# Shaping a Minibinder for a WYL Domain Protein

A phenylalanine on a loop is the landmark of this site, which also takes in a helix, a short stretch of strand and further loop residues. The target is a WYL domain-containing protein from Sphingomonadaceae, possibly a single domain of it.

Target sequence: MTDAKIILQAIANNQCIVVTYNRMQLKLAPHILYSRHGAPFLDAVAVEREGKELSDPRLGTFKLAGLQDVAIIERSFKFMIGFDASDPKYAEAPAD

Starting 88-residue minibinder: MGLKDYLADLSKSSDPEKRQAVKEFEEAYKKLQEAEKKGDSKKTIKKLRKEKKKAFNKMYKENKEKIEELKKKFGKNLLMQVEIVYGQ

Modelled complex:
């Protein structure tokens, strides 16, 4: 199963993922997978960094190619208030 | 409320046309999944994909207000996300 398919499954089930990004372990609440100029990106809220809860979550942008060790975890999430998937930023669907 | 719960609520709508449209999509998607597992012909698979797409469009049309709410969360990924729920 590709990282994109793992992430799409997590989004459908409102499950967080754990990733390695820039050699840091993050737990993310994945919001939307999309493309920019043919490259896949994920907008997600980081909820934990290196085992520490983050108290001021913000929607971040992650290039899929920079994510390693992607796995779904048992933590649930709710979409960030004001998140809007119809934003033109997300107009290009993810490539396979 | 997650996507699975939202889809379950649509299938319990008091409007029979709305309920039937959701049921027809679920049935069309399951037919396609079964045909793919069996290794049915490319012609059969193409036909079932078209039927699935028509059923999704009907479900969207019959449940437009509620499906538009889901589209705010999933955008252009909505069909893929719905398929993941029904394929679980």

All structures and effects on binding here are computed, so treat them as plausible estimates rather than measurements.

Each variant is compared with the baseline, the best design so far. Mutations are always in the binder, and target residues are marked as such.

## Variant 1

Problem: How does Lys73Arg/Phe74Leu/Gly75Ala compare with the starting design?

Solution: It scores far below, with no reliable placement on the target. In the baseline's helix 3, Lys73 rests against target Phe79, while Phe74 meets target Ile11 and Phe79. Losing the ring may loosen this cluster, and alanine may restrict the loop at Gly75.

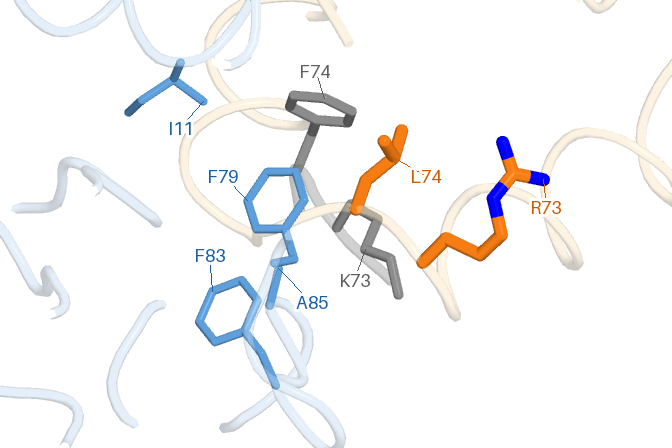
Lys73Arg/Phe74Leu overlaid on the baseline pose near target Ile11, Phe79, Phe83 and Ala85, with old side chains gray, new ones orange and target residues blue. Dashes in these pictures mark polar contacts in a single prediction; the discussion ignores those that don't recur across predictions.

## Variant 2

Problem: What does Lys72Trp/Phe74Tyr/Lys76Arg do?

Solution: The variant scores far below the baseline, and its position is uncertain. Lys72 originally makes a backbone-to-backbone hydrogen bond with target Ala85, and loop residue Lys76 grazes target Ala91 and Ala93. All three side chains grow, so crowding is possible, but no single mutation can be blamed.

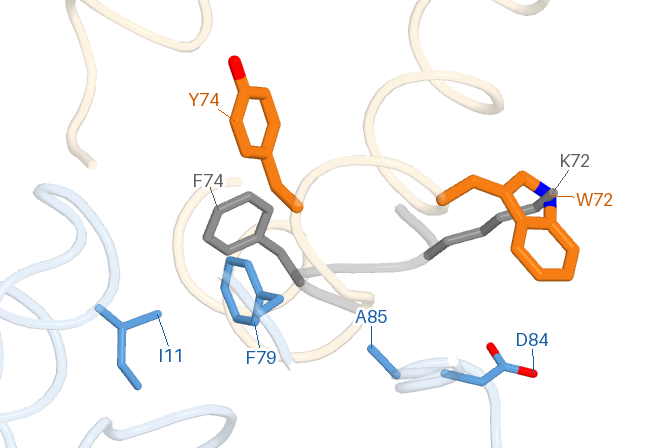
Lys72Trp/Phe74Tyr on the baseline pose, with target Ile11, Phe79, Asp84 and Ala85.

## Variant 3

Problem: How does Glu26Asn/Lys76Pro/Ile84Lys fare?

Solution: It scores far below the baseline and docks unconvincingly. Ile84, in helix 4, normally sits against target Leu8, Gln9 and Ala12, where lysine would bring charge to a largely nonpolar surface. Proline may also distort the loop. Glu26, in helix 2, has no consistent target contact.

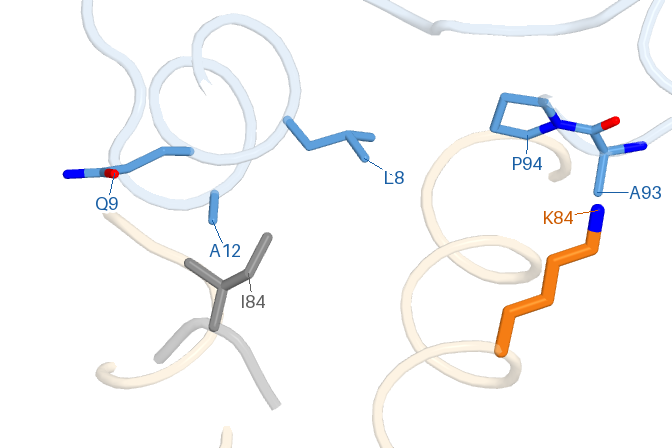
Ile84Lys on the baseline pose, near target Leu8, Gln9 and Ala12.

## Variant 4

Problem: What follows from Gly2Glu/Lys72Arg/Gln88Glu?

Solution: This combination scores far below the baseline, without a dependable pose. Near the binder's ends, Gly2 originally brushes target Asn14 and Gln88 hydrogen-bonds to target Asn13. Glutamate adds charge at both places and lacks glutamine's side-chain donor, which may matter to that bond.

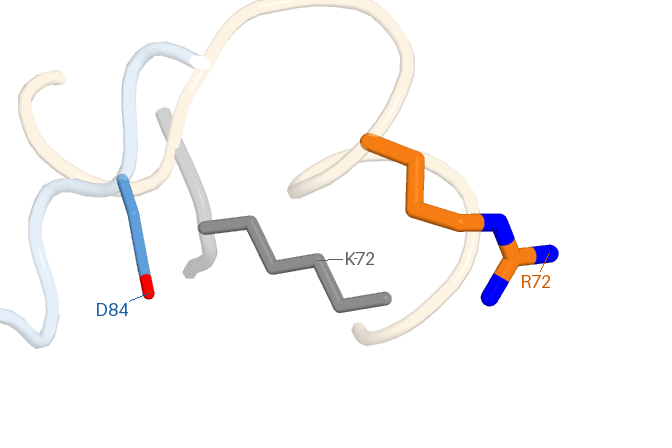
Lys72Arg on the baseline pose, beside target Asp84.

## Variant 5

Problem: Where does Gln81Leu/Val85Glu land?

Solution: It scores far below the baseline, and no clear complex emerges. In helix 4, Gln81 hydrogen-bonds to the backbone of target Leu8 and leans on target Ile11. Leucine cannot make that bond, and glutamate at 85 may be poorly suited to nearby nonpolar target Ala12.

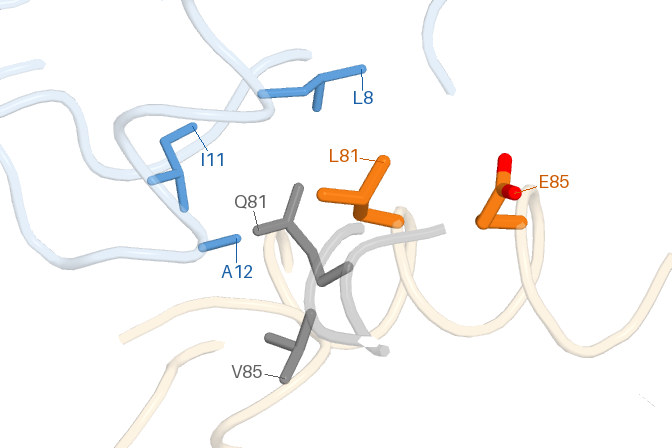
Gln81Leu/Val85Glu on the baseline pose, with target Leu8, Ile11 and Ala12.

## Variant 6

Problem: What is the effect of Glu62Leu/Ile84Leu?

Solution: The pair scores far below the baseline, with uncertain docking. Leucine keeps position 84 nonpolar but moves its branch, perhaps spoiling the fit against target Leu8, Gln9 and Ala12. Glu62, in helix 3, has no lasting target contact. The contacts do not explain so large a drop.

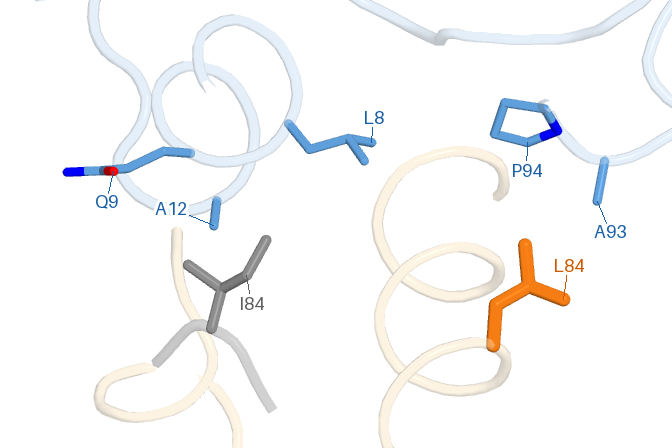
Ile84Leu on the baseline pose, near target Leu8, Gln9 and Ala12.

## Variant 7

Problem: How does Lys71Arg/Asn77Asp/Gln81Ile compare?

Solution: It scores far below the baseline and cannot be placed reliably. Asn77, in helix 4, hydrogen-bonds to the backbone of target Leu33. If it acts as the donor, aspartate cannot substitute, and isoleucine also removes Gln81's bond to target Leu8. Lys71 only skims target Ala85.

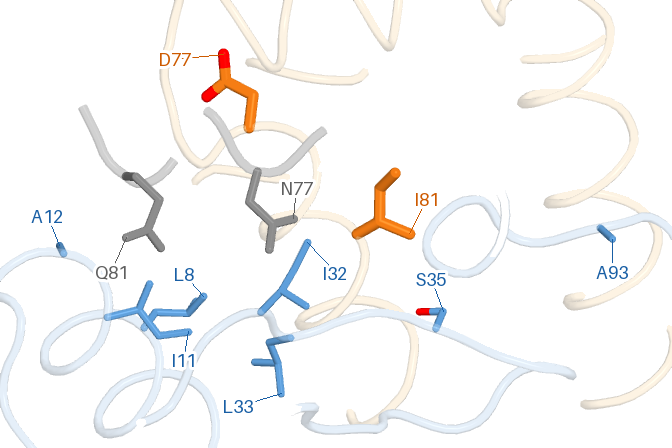
Asn77Asp/Gln81Ile with target Leu8, Ile11, Ala12, Ile32 and Leu33.

## Variant 8

Problem: What does Lys73Leu/Gln81Val do?

Solution: It scores far above the baseline, and both mutations carry forward. Leu73 keeps the contact with target Phe79 without lysine's charge, plausibly a better match for the ring. Val81 gives up glutamine's hydrogen bond and its contact with target Ile11, settling against target Ala12 instead.

Nearby, Lys76 now rests on target Ala93, and Asn77 trades its contact with target Pro94 for packing against target Leu8 and Leu33. The small valine may let helix 4 seat more snugly than leucine or isoleucine would, though neither mutation is tested alone.

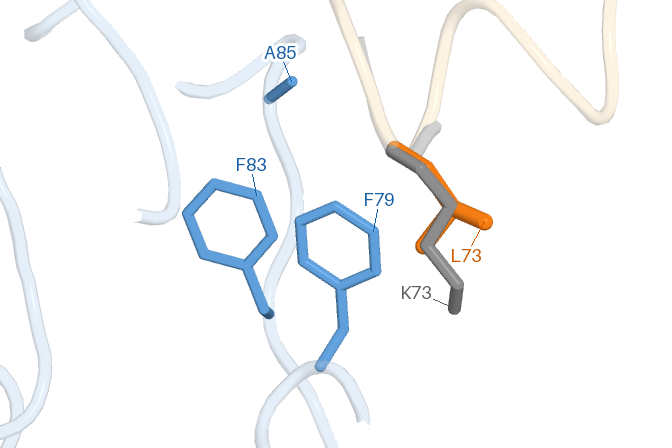
Lys73Leu with target Phe79, Phe83 and Ala85.

## Variant 9

Problem: How does Leu73Ile/Val85Leu fare against the new baseline?

Solution: It scores far below. Ile73 still meets target Phe79, and Leu85 presses on target Ala12, which valine only grazes. The contacts leave the drop unexplained, although branching next to the backbone may suit helix 3 less well.

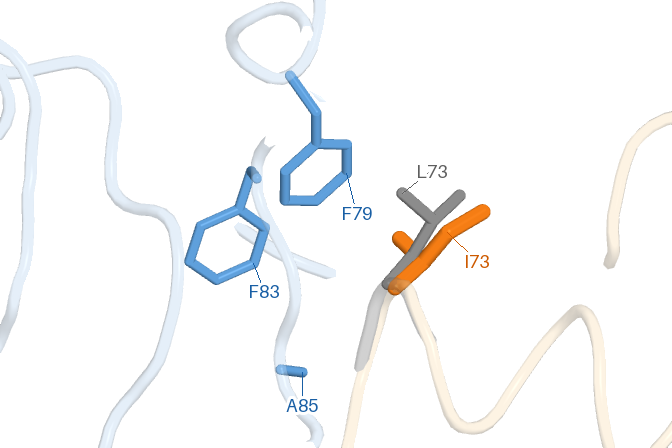
Leu73Ile with target Phe79, Phe83 and Ala85.

## Variant 10

Problem: What follows from Leu73Lys/Phe74Gly/Met80Arg?

Solution: The variant scores far below the baseline, with no trustworthy pose. Glycine removes the ring that meets target Ile11 and Phe79, and lysine restores charge next door. Arginine would also put charge where Met80, in helix 4, lies against target Leu8 and Pro94. Both nonpolar patches probably suffer.

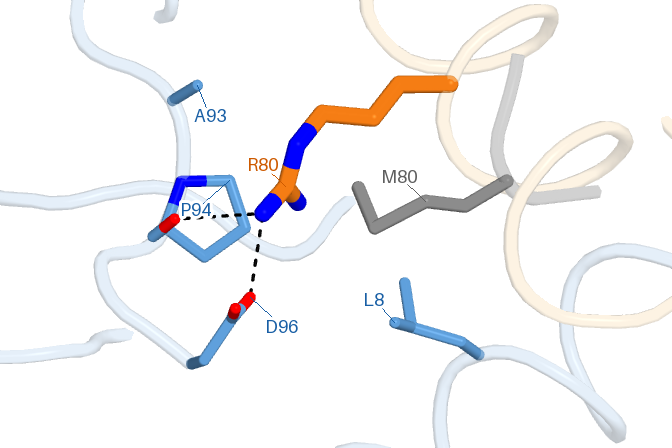
Met80Arg with target Leu8, Ala93, Pro94 and Asp96.

## Variant 11

Problem: Where does Leu73Lys/Phe74Gly/Gln88Asn land?

Solution: It also scores far below the baseline, its placement unresolved. Met80 is intact this time, which casts suspicion on the shared mutations facing target Phe79. However, the shorter Asn88 might also fail to reach target Asn13.

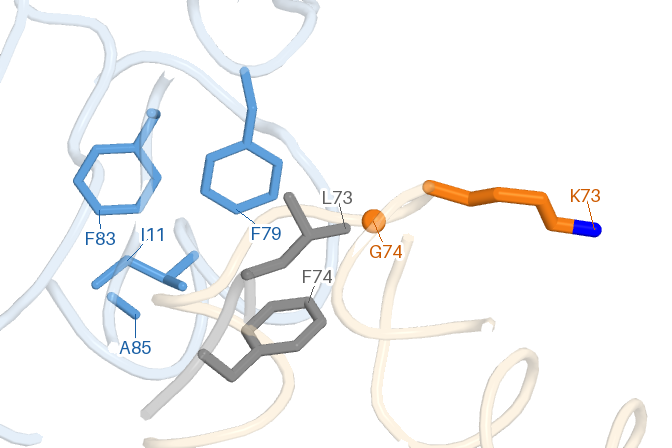
Leu73Lys/Phe74Gly on the baseline pose, with target Ile11, Phe79, Phe83 and Ala85.

## Variant 12

Problem: What is the effect of Gly2Ala/Asn77Lys/Gln88Ser?

Solution: It scores far below the baseline, and the binder shifts. Lys77 only brushes target Leu8 and Leu33, losing asparagine's hydrogen bond. Ser88 drops the bond to target Asn13 and skims target Gln9. Also lost are the links from Lys72, Phe74 and Lys76 to target Ala85, Phe79 and Ala93, respectively.

In exchange, Ala2 meets target Asn13 and forms a backbone hydrogen bond with target Asn14, Leu3 bonds backbone to backbone with target Ala12, and Leu73 reaches target Ile11 and Ile32. These gains apparently cannot replace the original anchors.

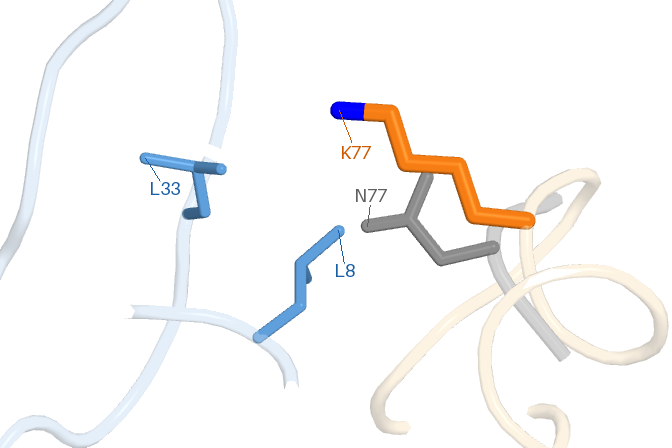
Asn77Lys with target Leu8 and Leu33, the old binder overlaid on the new pose.

## Variant 13

Problem: How does Leu73Pro/Phe74Leu/Lys76Leu compare?

Solution: This set scores far below the baseline and lacks a credible pose. Proline probably disrupts helix 3 where it faces target Phe79, while position 74 loses its ring. Leucine also replaces Lys76, which in this baseline hydrogen-bonds to the backbone of target Ala91.

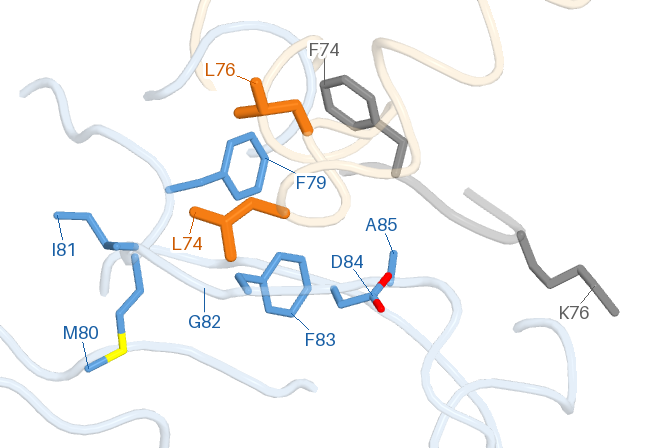
Phe74Leu/Lys76Leu on the baseline pose, with target residues Phe79 through Ala85.

## Variant 14

Problem: What does Lys72Gly/Leu73Ala/Val85Leu do?

Solution: It scores far below the baseline, with docking in doubt. Alanine offers target Phe79 less surface than leucine, and glycine may loosen the helical backbone that bonds to target Ala85. Val85Leu, beside target Ala12, also appears in variant 9, but its own effect remains unknown.

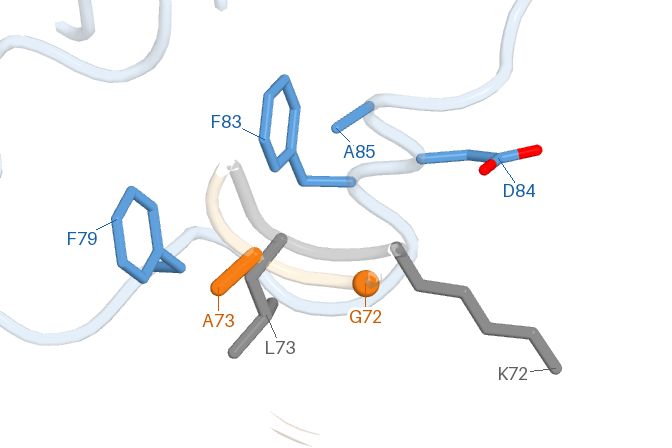
Lys72Gly/Leu73Ala with target Phe79, Phe83, Asp84 and Ala85.

## Variant 15

Problem: How does Leu73Met/Phe74Tyr/Tyr86Phe fare?

Solution: It scores above the baseline, and all three mutations are kept. Long, flexible Met73 retains the contact with target Phe79 and adds target Phe83. Tyr74 preserves the packing against target Ile11 and Phe79, so tyrosine can fit here despite variant 2. Position 86, in helix 4, has no consistent target contact before or after. Methionine's reach is a plausible explanation, though it is not isolated.

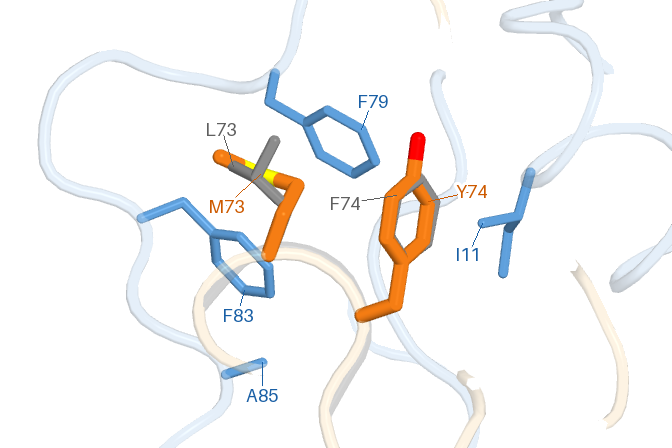
Leu73Met/Phe74Tyr with target Ile11, Phe79, Phe83 and Ala85.

## Variant 16

Problem: What follows from Lys72Ile/Val81Trp?

Solution: The pair scores far below the baseline and finds no dependable position. Tryptophan is probably too bulky for the place valine occupies against target Ala12. Isoleucine may also disturb the backbone bond from position 72 to target Ala85.

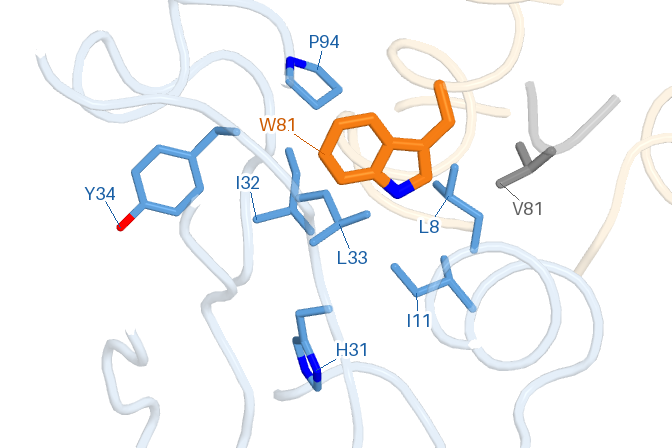
Val81Trp on the baseline pose, near target Leu8, Ile11, Ile32 and Leu33.

## What the target wants

The best design is variant 15, which carries Lys73Met/Phe74Tyr/Gln81Val/Tyr86Phe relative to the start. It scores far above the starting design, and its predicted interface is confident.

Final sequence: MGLKDYLADLSKSSDPEKRQAVKEFEEAYKKLQEAEKKGDSKKTIKKLRKEKKKAFNKMYKENKEKIEELKKMYGKNLLMVVEIVFGQ

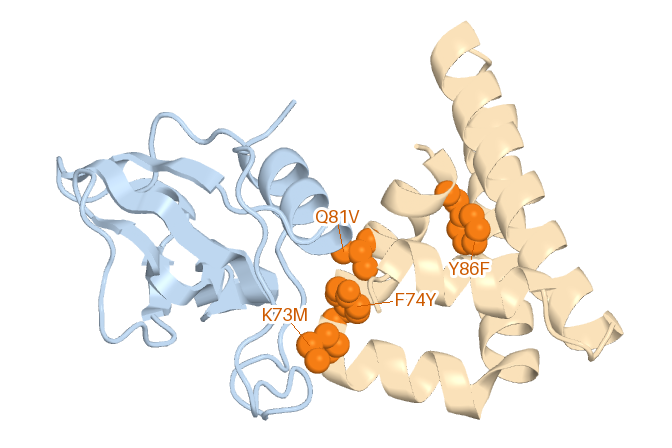
The final complex, with the target pale blue, the binder pale orange and side chains that differ from the start as orange spheres.

The predictions favor two largely nonpolar patches. On helix 3, methionine or leucine at 73 and an aromatic ring at 74 cover target Phe79 and Ile11, with methionine extending to target Phe83. On helix 4, Met80, a compact Val81 and Ile84 cover the surface around target Leu8 and Ala12, joined by Leu3 from helix 1.

The favored designs also keep their hydrogen bonds: Lys72, Lys76 and Asn77 to the backbones of target Ala85, Ala91 and Leu33, respectively, and Gln88 to target Asn13.

Because every variant combines mutations, warnings about single positions are inferences. The predictions disfavor charge at 80 or 84, side chains larger than valine at 81 or 85, loss of the ring at 74, glycine or proline at 72 to 74, and replacement of the amides at 77 and 88.